# Mutations in a minibinder against a DUF423-domain protein

The target is a DUF423-domain-containing protein from Mortierellaceae.

Target sequence: MMSSSFFLRAAALVGGMGVMSAAYGAHGLSKRVNGDEGKVKSWNTAANIQMIQAVALLAISQSPALMAKASGRYGASLILLGTTLFSGSIYGLILDQEKTIARALKLGPMTPLGGLTLICGWFALAL

Starting 67-residue minibinder: SIYGKIAYLKALLKYLKFSLKLSEFTFPLAAGMGLPVAYDNIKKDIKETKKEIKETKKKLKEAEKAA

This is the structural model for those sequences.
């Protein structure tokens, strides 16, 4: 059973890494992807979604009502896992120019599965 | 074994097809959010998996005839 302290620390880490990812998308990524605007847009979407989920996890971690409920704790866990799968897979797909890692780890499917996990996590908070 | 590889590739193909449908369902509203990277990758992986199945079945048929 994951604690309020765990989700607080996870939110801080995910949020900090999200800001760093957004900074890279704004300043360095274009050169790495040879000016591919679609990849830069996808990266920035992944970073923005990640930062939104970090704020949600921070708020959940500080809610005694949600932390007392199993559905609140499962919801937070699903949001954390879904964020990792969704944003992490997008970062990996963009950085893996040769597509060797993406095929080996099947990063493509992780994105829609991460999105579904996020949706389930958010709705679990309502239970 | 060749039989094990074919079974694995068929299972992988089913998983990739499911994930493609999931991507079409979960992200139609997100299409404007620029998520084609994953969708295109899944389509590419499906194509490569079908190719591997065909090549692996050809190897099996050749091995069976050589025996």
């Amino acid at each position: 059973m994951m604690s309020s302290s765990f989700f607080l620390r996870a939110a801080a880490l995910v949020g900090g890494m999200g800001v760093m990812s957004a900074a890279y998308g704004a300043h360095g990524l274009s050169k790495r992807v040879n000016g591919d605007e679609g990849k830069v847009k996808s990266w920035n979407t992944a970073a923005n979604i990640q930062m939104i989920q970090a704020v949600a996890l921070l708020a959940i971690s500080q809610s005694p009502a949600l932390m007392a409920k199993a559905s609140g704790r499962y919801g937070a866990s699903l949001i954390l896992l879904g964020t990792t799968l969704f944003s992490g897979s997008i970062y990996g797909l963009i950085l893996d120019q040769e597509k060797t890692i993406a095929r080996a780890l099947k990063l493509g499917p992780m994105t829609p599965l991460g999105g579904l996990t996020l949706i389930c996590g958010w709705f679990a908070l309502a239970l | 074994s060749i039989y094990g590889k074919i079974a694995y590739l068929k299972a992988l193909l089913k998983y990739l097809k499911f994930s493609l449908k999931l991507s079409e369902f979960t992200f139609p509203l997100a299409a404007g959010m620029g998520l084609p990277v994953a969708y295109d990758n899944i389509k590419k992986d499906i194509k490569e998996t079908k190719k591997e199945i065909k090549e692996t079945k050809k190897k099996l048929k050749e091995a069976e005839k050589a025996a």

All structures and binding outcomes described here are computed predictions, and none has been measured.

## S23D and L29I

The first mutant carries S23D and L29I, both in helix 1. The starting design cannot be placed reliably on the target, so neither original residue has contacts to assign.

Predicted binding is greatly improved, and this mutant becomes the incumbent. D23 forms a salt bridge with target K106, while I29 rests against target P112 and L116. A charge pair and a hydrophobic contact plausibly anchor the helix together, though their contributions cannot be separated.

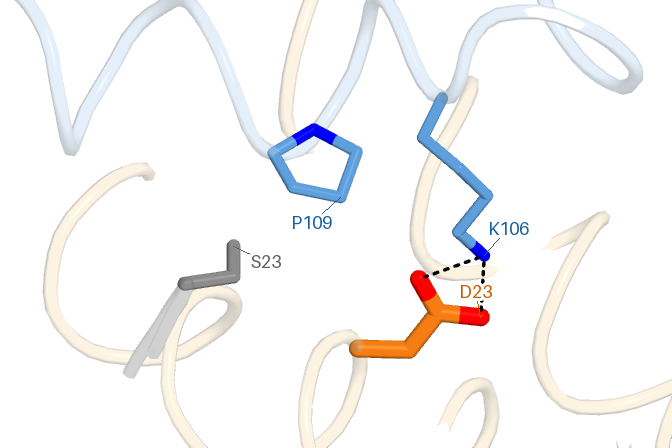
S23D near target K106 and P109, with the old binder laid onto the new pose, the old side chain gray, the new one orange and target residues blue. Dashes in these pictures mark polar contacts in a single prediction; the text follows the consensus of the predictions, so the two can differ.

## M33Y, N41Y and T49Q

M33Y replaces a helix 1 methionine lying against target G115 and L116. In helix 2, N41Y removes an asparagine that touches target L93 and hydrogen-bonds to the G108 backbone, and T49Q alters a hydrogen-bond partner of target R103.

The mutant is expected to be a much weaker binder. Y33 only grazes the target, and Q49 loses the hydrogen bond. Y41 reaches target K99 and A102 and bonds to the backbone of R103 instead of G108. The larger side chains may fit less closely.

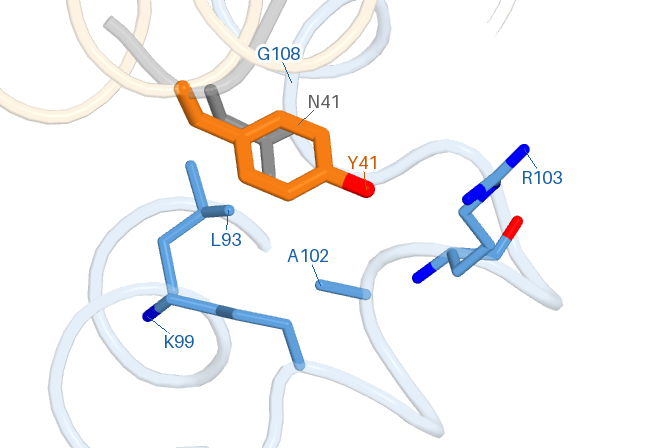
N41Y with target L93, K99, A102, R103 and G108.

## L22D and M33F

Both mutations fall in helix 1, where L22 touches target P109 and M33 covers target G115 and L116.

Predicted binding is reduced. D22 gains a salt bridge to target K106, but binder D45 loses its own, so one charge pair merely replaces another. F33 meets target P112, G115 and I119 while leaving L116. A rigid ring may follow this surface less well than flexible methionine.

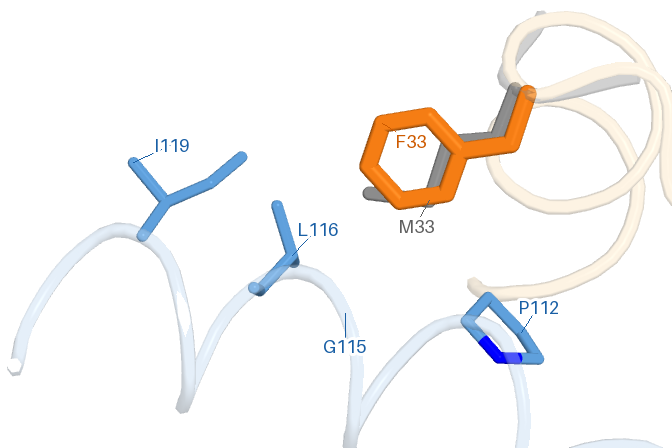
M33F with target P112, G115, L116 and I119.

## A30M, V37L and A38M

This mutant enlarges three small hydrophobic residues. A30 in helix 1 faces target P112, while in helix 2, V37 touches target L93 and I94 and A38 touches target T111.

The predicted loss is large, and the complex no longer has a dependable arrangement. The alanines may sit where the chains approach too closely to admit methionine, but no single mutation can be blamed.

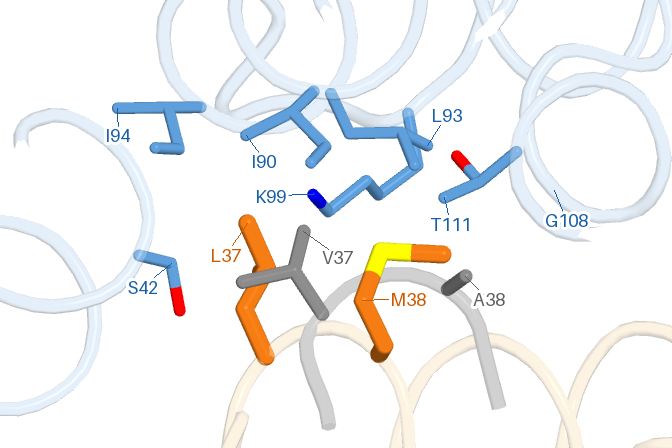
V37L and A38M with target S42, I90, L93, I94, K99, G108 and T111.

## V37A, N41T and E52Q

All three mutations lie in helix 2. V37 contacts target L93 and I94, N41 bonds to the target G108 backbone, and E52 forms a salt bridge with target R103.

The mutant is predicted to bind worse. A37 gains a backbone hydrogen bond to target S42 but leaves L93. T41 stays against target L93 and G108 without the hydrogen bond, and Q52 keeps an uncharged hydrogen bond to R103. Binder I29 and M33 also lose target L116. Thinner packing and the missing G108 bond are plausible causes.

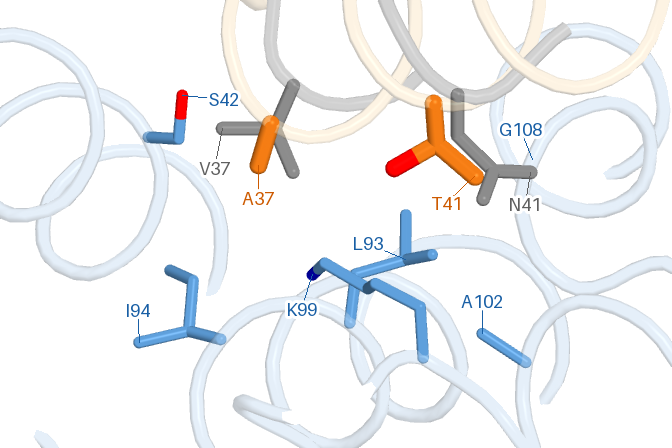
N41T and V37A with target S42, L93, I94, K99, A102 and G108.

## G4S, F25K and V37E

G4S and F25K alter helix 1 positions with no persistent target contact. V37E puts an acid in place of the valine beside target L93 and I94.

Predicted binding is improved, and the new incumbent carries all three mutations along with S23D and L29I. E37 retains the valine's contacts and adds a salt bridge to target K39 and a hydrogen bond to target S42. Elsewhere, binder E48 meets target R103, and binder D45 loses its salt bridge to K106.

Glutamate appears long enough to lie across the hydrophobic residues and reach polar partners beyond. S4 and K25 remain off the interface, making V37E the likeliest contributor, although it is not tested alone.

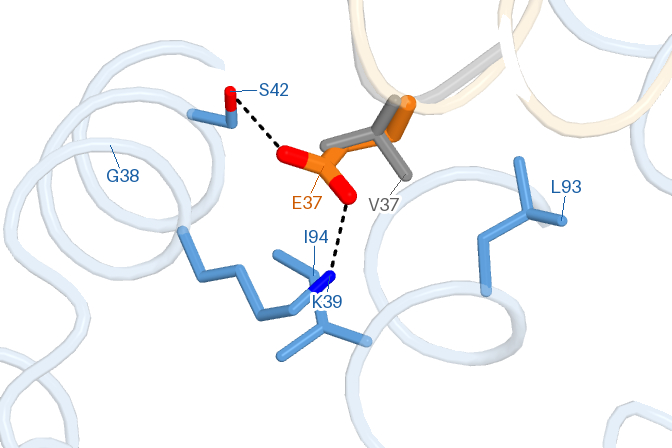
V37E with target G38, K39, S42, L93 and I94.

## I29L and L35A

I29L restores the original leucine where isoleucine touches target P112 and L116. L35A shortens a residue in the loop between the helices that contacts target F86 and T111.

The pair is expected to hurt. L29 keeps only P112, A35 scarcely reaches T111, and binder E37 loses its bonds to target K39 and S42. The loop leucine may both supply hydrophobic surface and help position the start of helix 2.

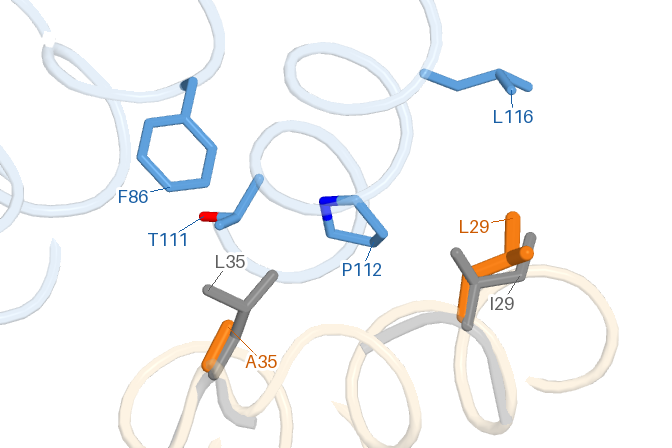
I29L and L35A with target F86, T111, P112 and L116.

## A30S, L35V and K44I

A30S adds a hydroxyl facing target P112, and L35V shortens the loop residue beside target F86 and T111. K44I replaces a helix 2 lysine that only brushes target K99.

Predicted binding is sharply reduced. The binder settles in a different position, with S30 off the target, V35 against target I90 and I44 against target R103. Binder S19 and D23 lose their bonds to target K106. Weaker anchoring around the loop may allow this movement.

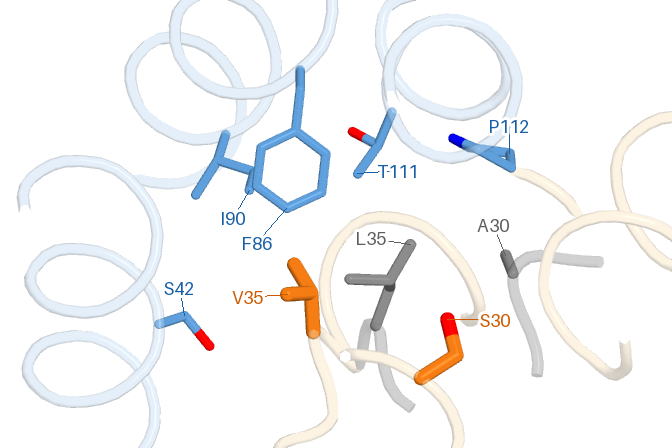
L35V and A30S with target S42, F86, I90, T111 and P112.

## A30E, L35F and E48F

A30E places a charge against target P112, L35F enlarges the residue touching target F86 and T111, and E48F replaces a helix 2 glutamate lying along target R103.

This mutant is predicted to bind far worse. E30 and F48 keep the same neighbours, but F35 leaves T111 for target T45 and I90 while retaining F86. Binder M33 loses target G115 and L116, and binder E37 loses its salt bridge. The ring may displace the loop, and proline offers E30 no compensating charge.

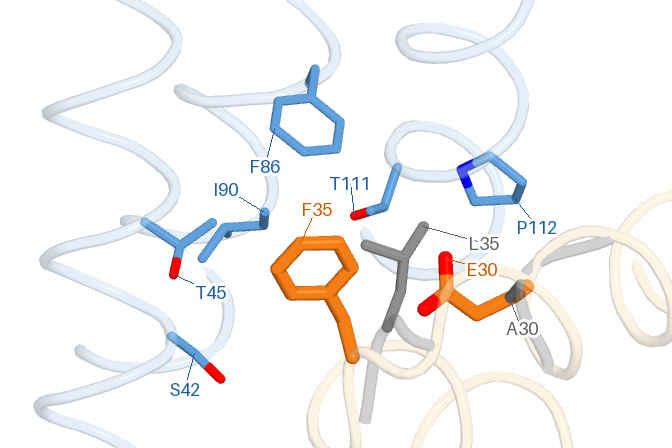
L35F and A30E with target S42, T45, F86, I90, T111 and P112.

## S19K and L35F

In helix 1, S19K replaces a serine hydrogen-bonded to target K106. L35F again substitutes the leucine beside target F86 and T111.

The result is a large predicted loss. K19 brings a positive charge close to K106, which is probably repulsive. F35 again trades T111 for the region around target T45 and I90. Helix 2 loses the E37 salt bridge to target K39 and the bonds from T49 and E52 to target R103.

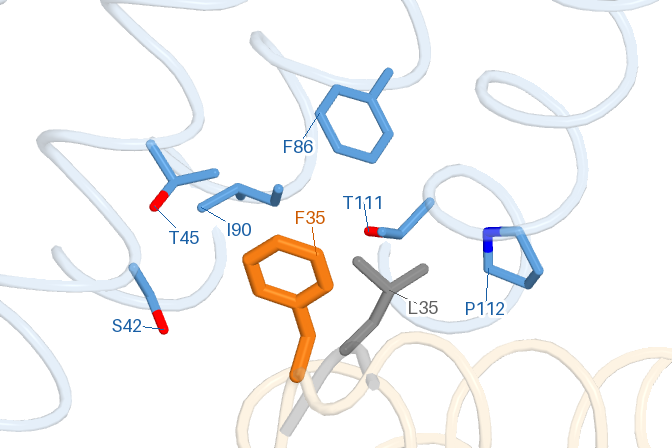
L35F with target S42, T45, F86, I90, T111 and P112.

## L35R, E37K and E52Y

L35R introduces a charge beside target F86 and T111. E37K reverses the charge paired with target K39, and E52Y removes the acid paired with target R103.

Binding is predicted to be far weaker, and no reliable complex emerges. Arginine is probably ill suited to the hydrophobic loop site, and K37 would face another lysine, but these remain inferences from the incumbent's structure.

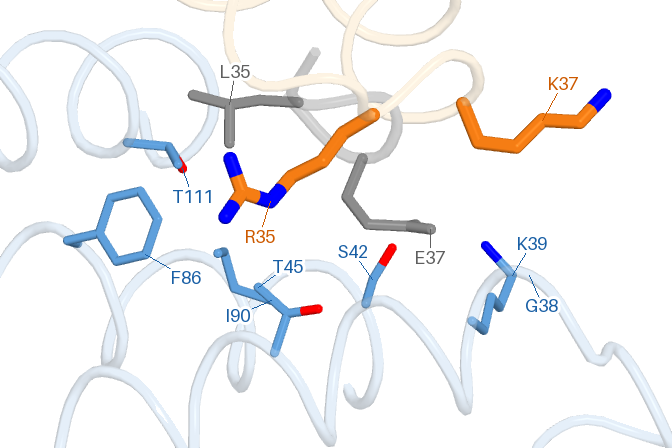
E37K and L35R laid onto the incumbent's pose, with target G38, K39, S42, T45, F86, I90 and T111.

## E48L and E52S

These mutations remove two helix 2 acids near target R103. E48 lies against that arginine, and E52 forms a salt bridge with it.

Predicted binding is essentially unchanged, and the incumbent stays. L48 preserves the contact, S52 makes little, and binder D45 gains packing against R103. The E52 salt bridge therefore seems dispensable, perhaps because it is exposed to water and other binder residues surround the arginine.

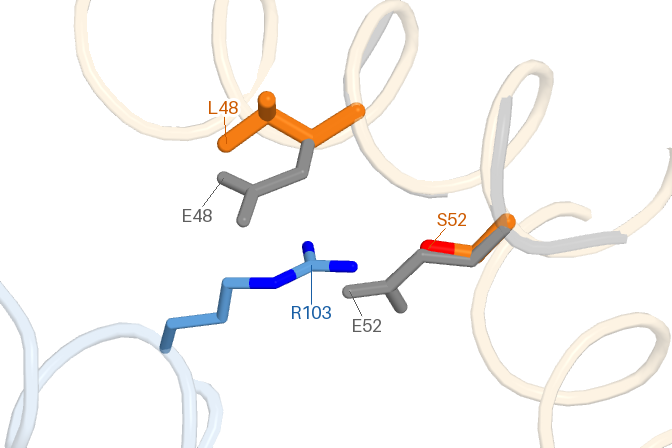
E48L and E52S with target R103.

## E37D and A38P

E37D shortens the acid that bonds to target K39 and S42 and covers L93 and I94. A38P replaces the adjacent alanine, which sits against target G108 and T111.

The mutant is expected to be a weaker binder. D37 keeps both polar bonds but loses I94. P38 adds target L93, while binder L35 loses target T111. Charge alone may be insufficient at position 37, or proline may disturb the neighbouring loop.

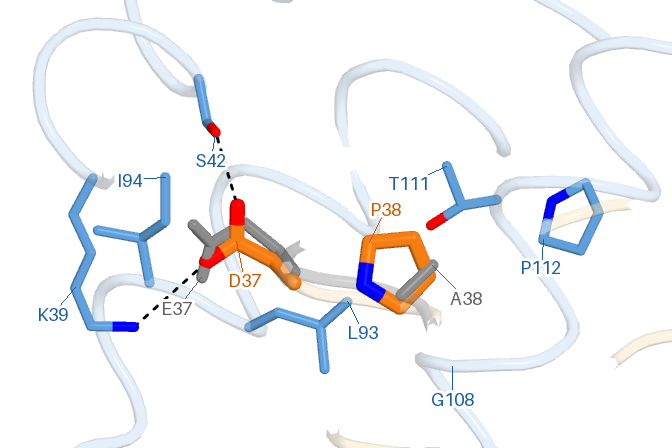
E37D and A38P with target K39, S42, L93, I94, G108, T111 and P112.

## L22F, M33F and E37V

L22F and M33F put rings where the incumbent touches target P109 and target G115 and L116, respectively. E37V returns the partner of target K39 and S42 to valine.

Predicted binding is reduced. F22 extends to target K106, M110 and L113, and F33 adds target P112 and I119, but binder T26 loses P112. V37 keeps the packing without the polar bonds. The broader aromatic contact apparently fails to offset these losses.

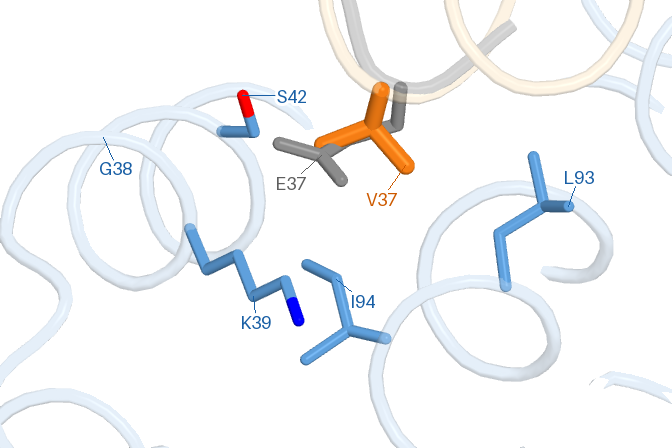
E37V with target G38, K39, S42, L93 and I94.

## L35F and A38G

L35F enlarges the loop residue against target F86 and T111, while A38G removes the methyl group facing target G108 and T111.

The combination is expected to hurt substantially. F35 again moves toward target T45 and I90, and G38 makes only glancing contact, so neither holds T111. As in the other L35F mutants, binder E37 loses its salt bridge to target K39. This recurrence suggests that the ring misaligns the region, though it always comes with other mutations.

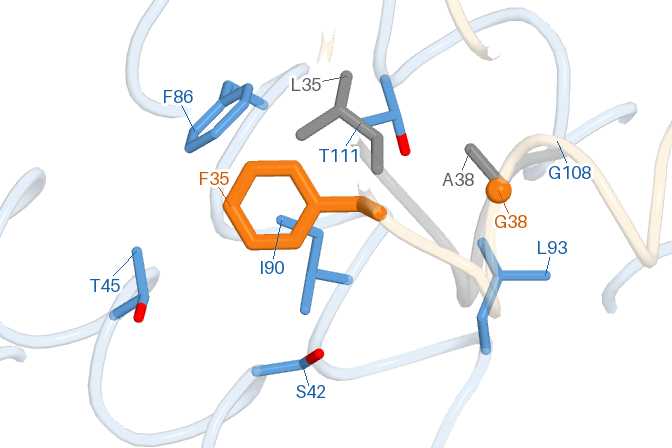
L35F and A38G with target S42, T45, F86, I90, L93, G108 and T111.

## L22W, L35Y and E37S

L22W and L35Y place bulky aromatics at the leucines touching target P109 and target F86 and T111, respectively. E37S truncates the glutamate paired with target K39.

Predicted binding falls steeply, leaving no trustworthy placement of the binder. Crowding and the loss of the salt bridge are plausible causes, but there are no contacts to confirm either.

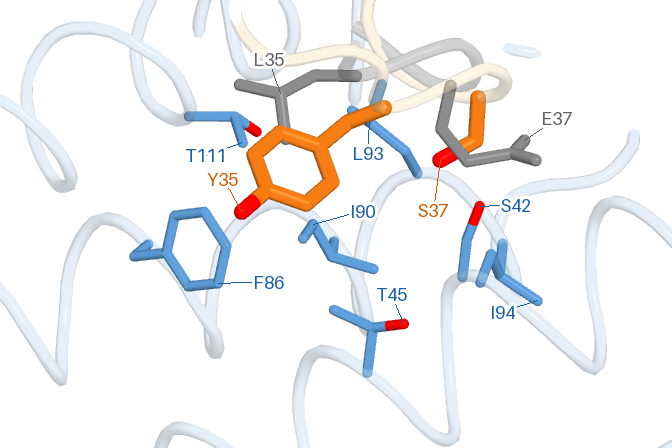
E37S and L35Y with target S42, T45, F86, I90, L93, I94 and T111.

## What the predictions favor

The best design carries G4S, S23D, F25K, L29I and V37E. It has a confidently modelled interface and is predicted to bind far better than the start.

Final sequence: SIYSKIAYLKALLKYLKFSLKLDEKTFPIAAGMGLPEAYDNIKKDIKETKKEIKETKKKLKEAEKAA

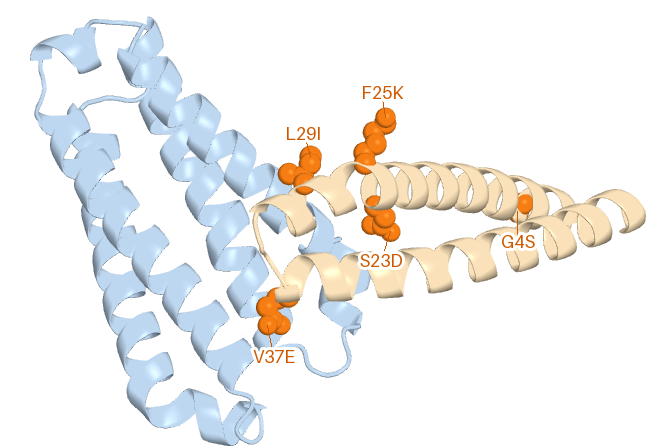
The final complex, with the target pale blue, the binder pale orange and side chains that differ from the start as orange spheres.

The predictions favor a close-fitting hydrophobic centre flanked by acids. Binder L22, T26, I29 and M33 cover the target surface from P109 to L116, while L35 contacts target F86 and T111. Alanine suits the close approaches at binder positions 30 and 38, and I42 lies against target G108 and P109.

Around this centre, binder D23 and S19 engage target K106, and N41 bonds to the target G108 backbone. Glutamate at binder position 37 combines bonds to target K39 and S42 with packing against L93 and I94. Binder D45, E48, T49 and E52 surround target R103, although positions 48 and 52 tolerate leucine and serine together.

Because mutations are tested in groups, the cautions are tentative. The predictions argue against aromatic rings at binder positions 22, 33 and 35, positive charges facing target K39 or K106, and replacing A30, A38 or N41. Leucine at position 35 appears especially worth keeping, since every mutant that replaces it is predicted to bind worse.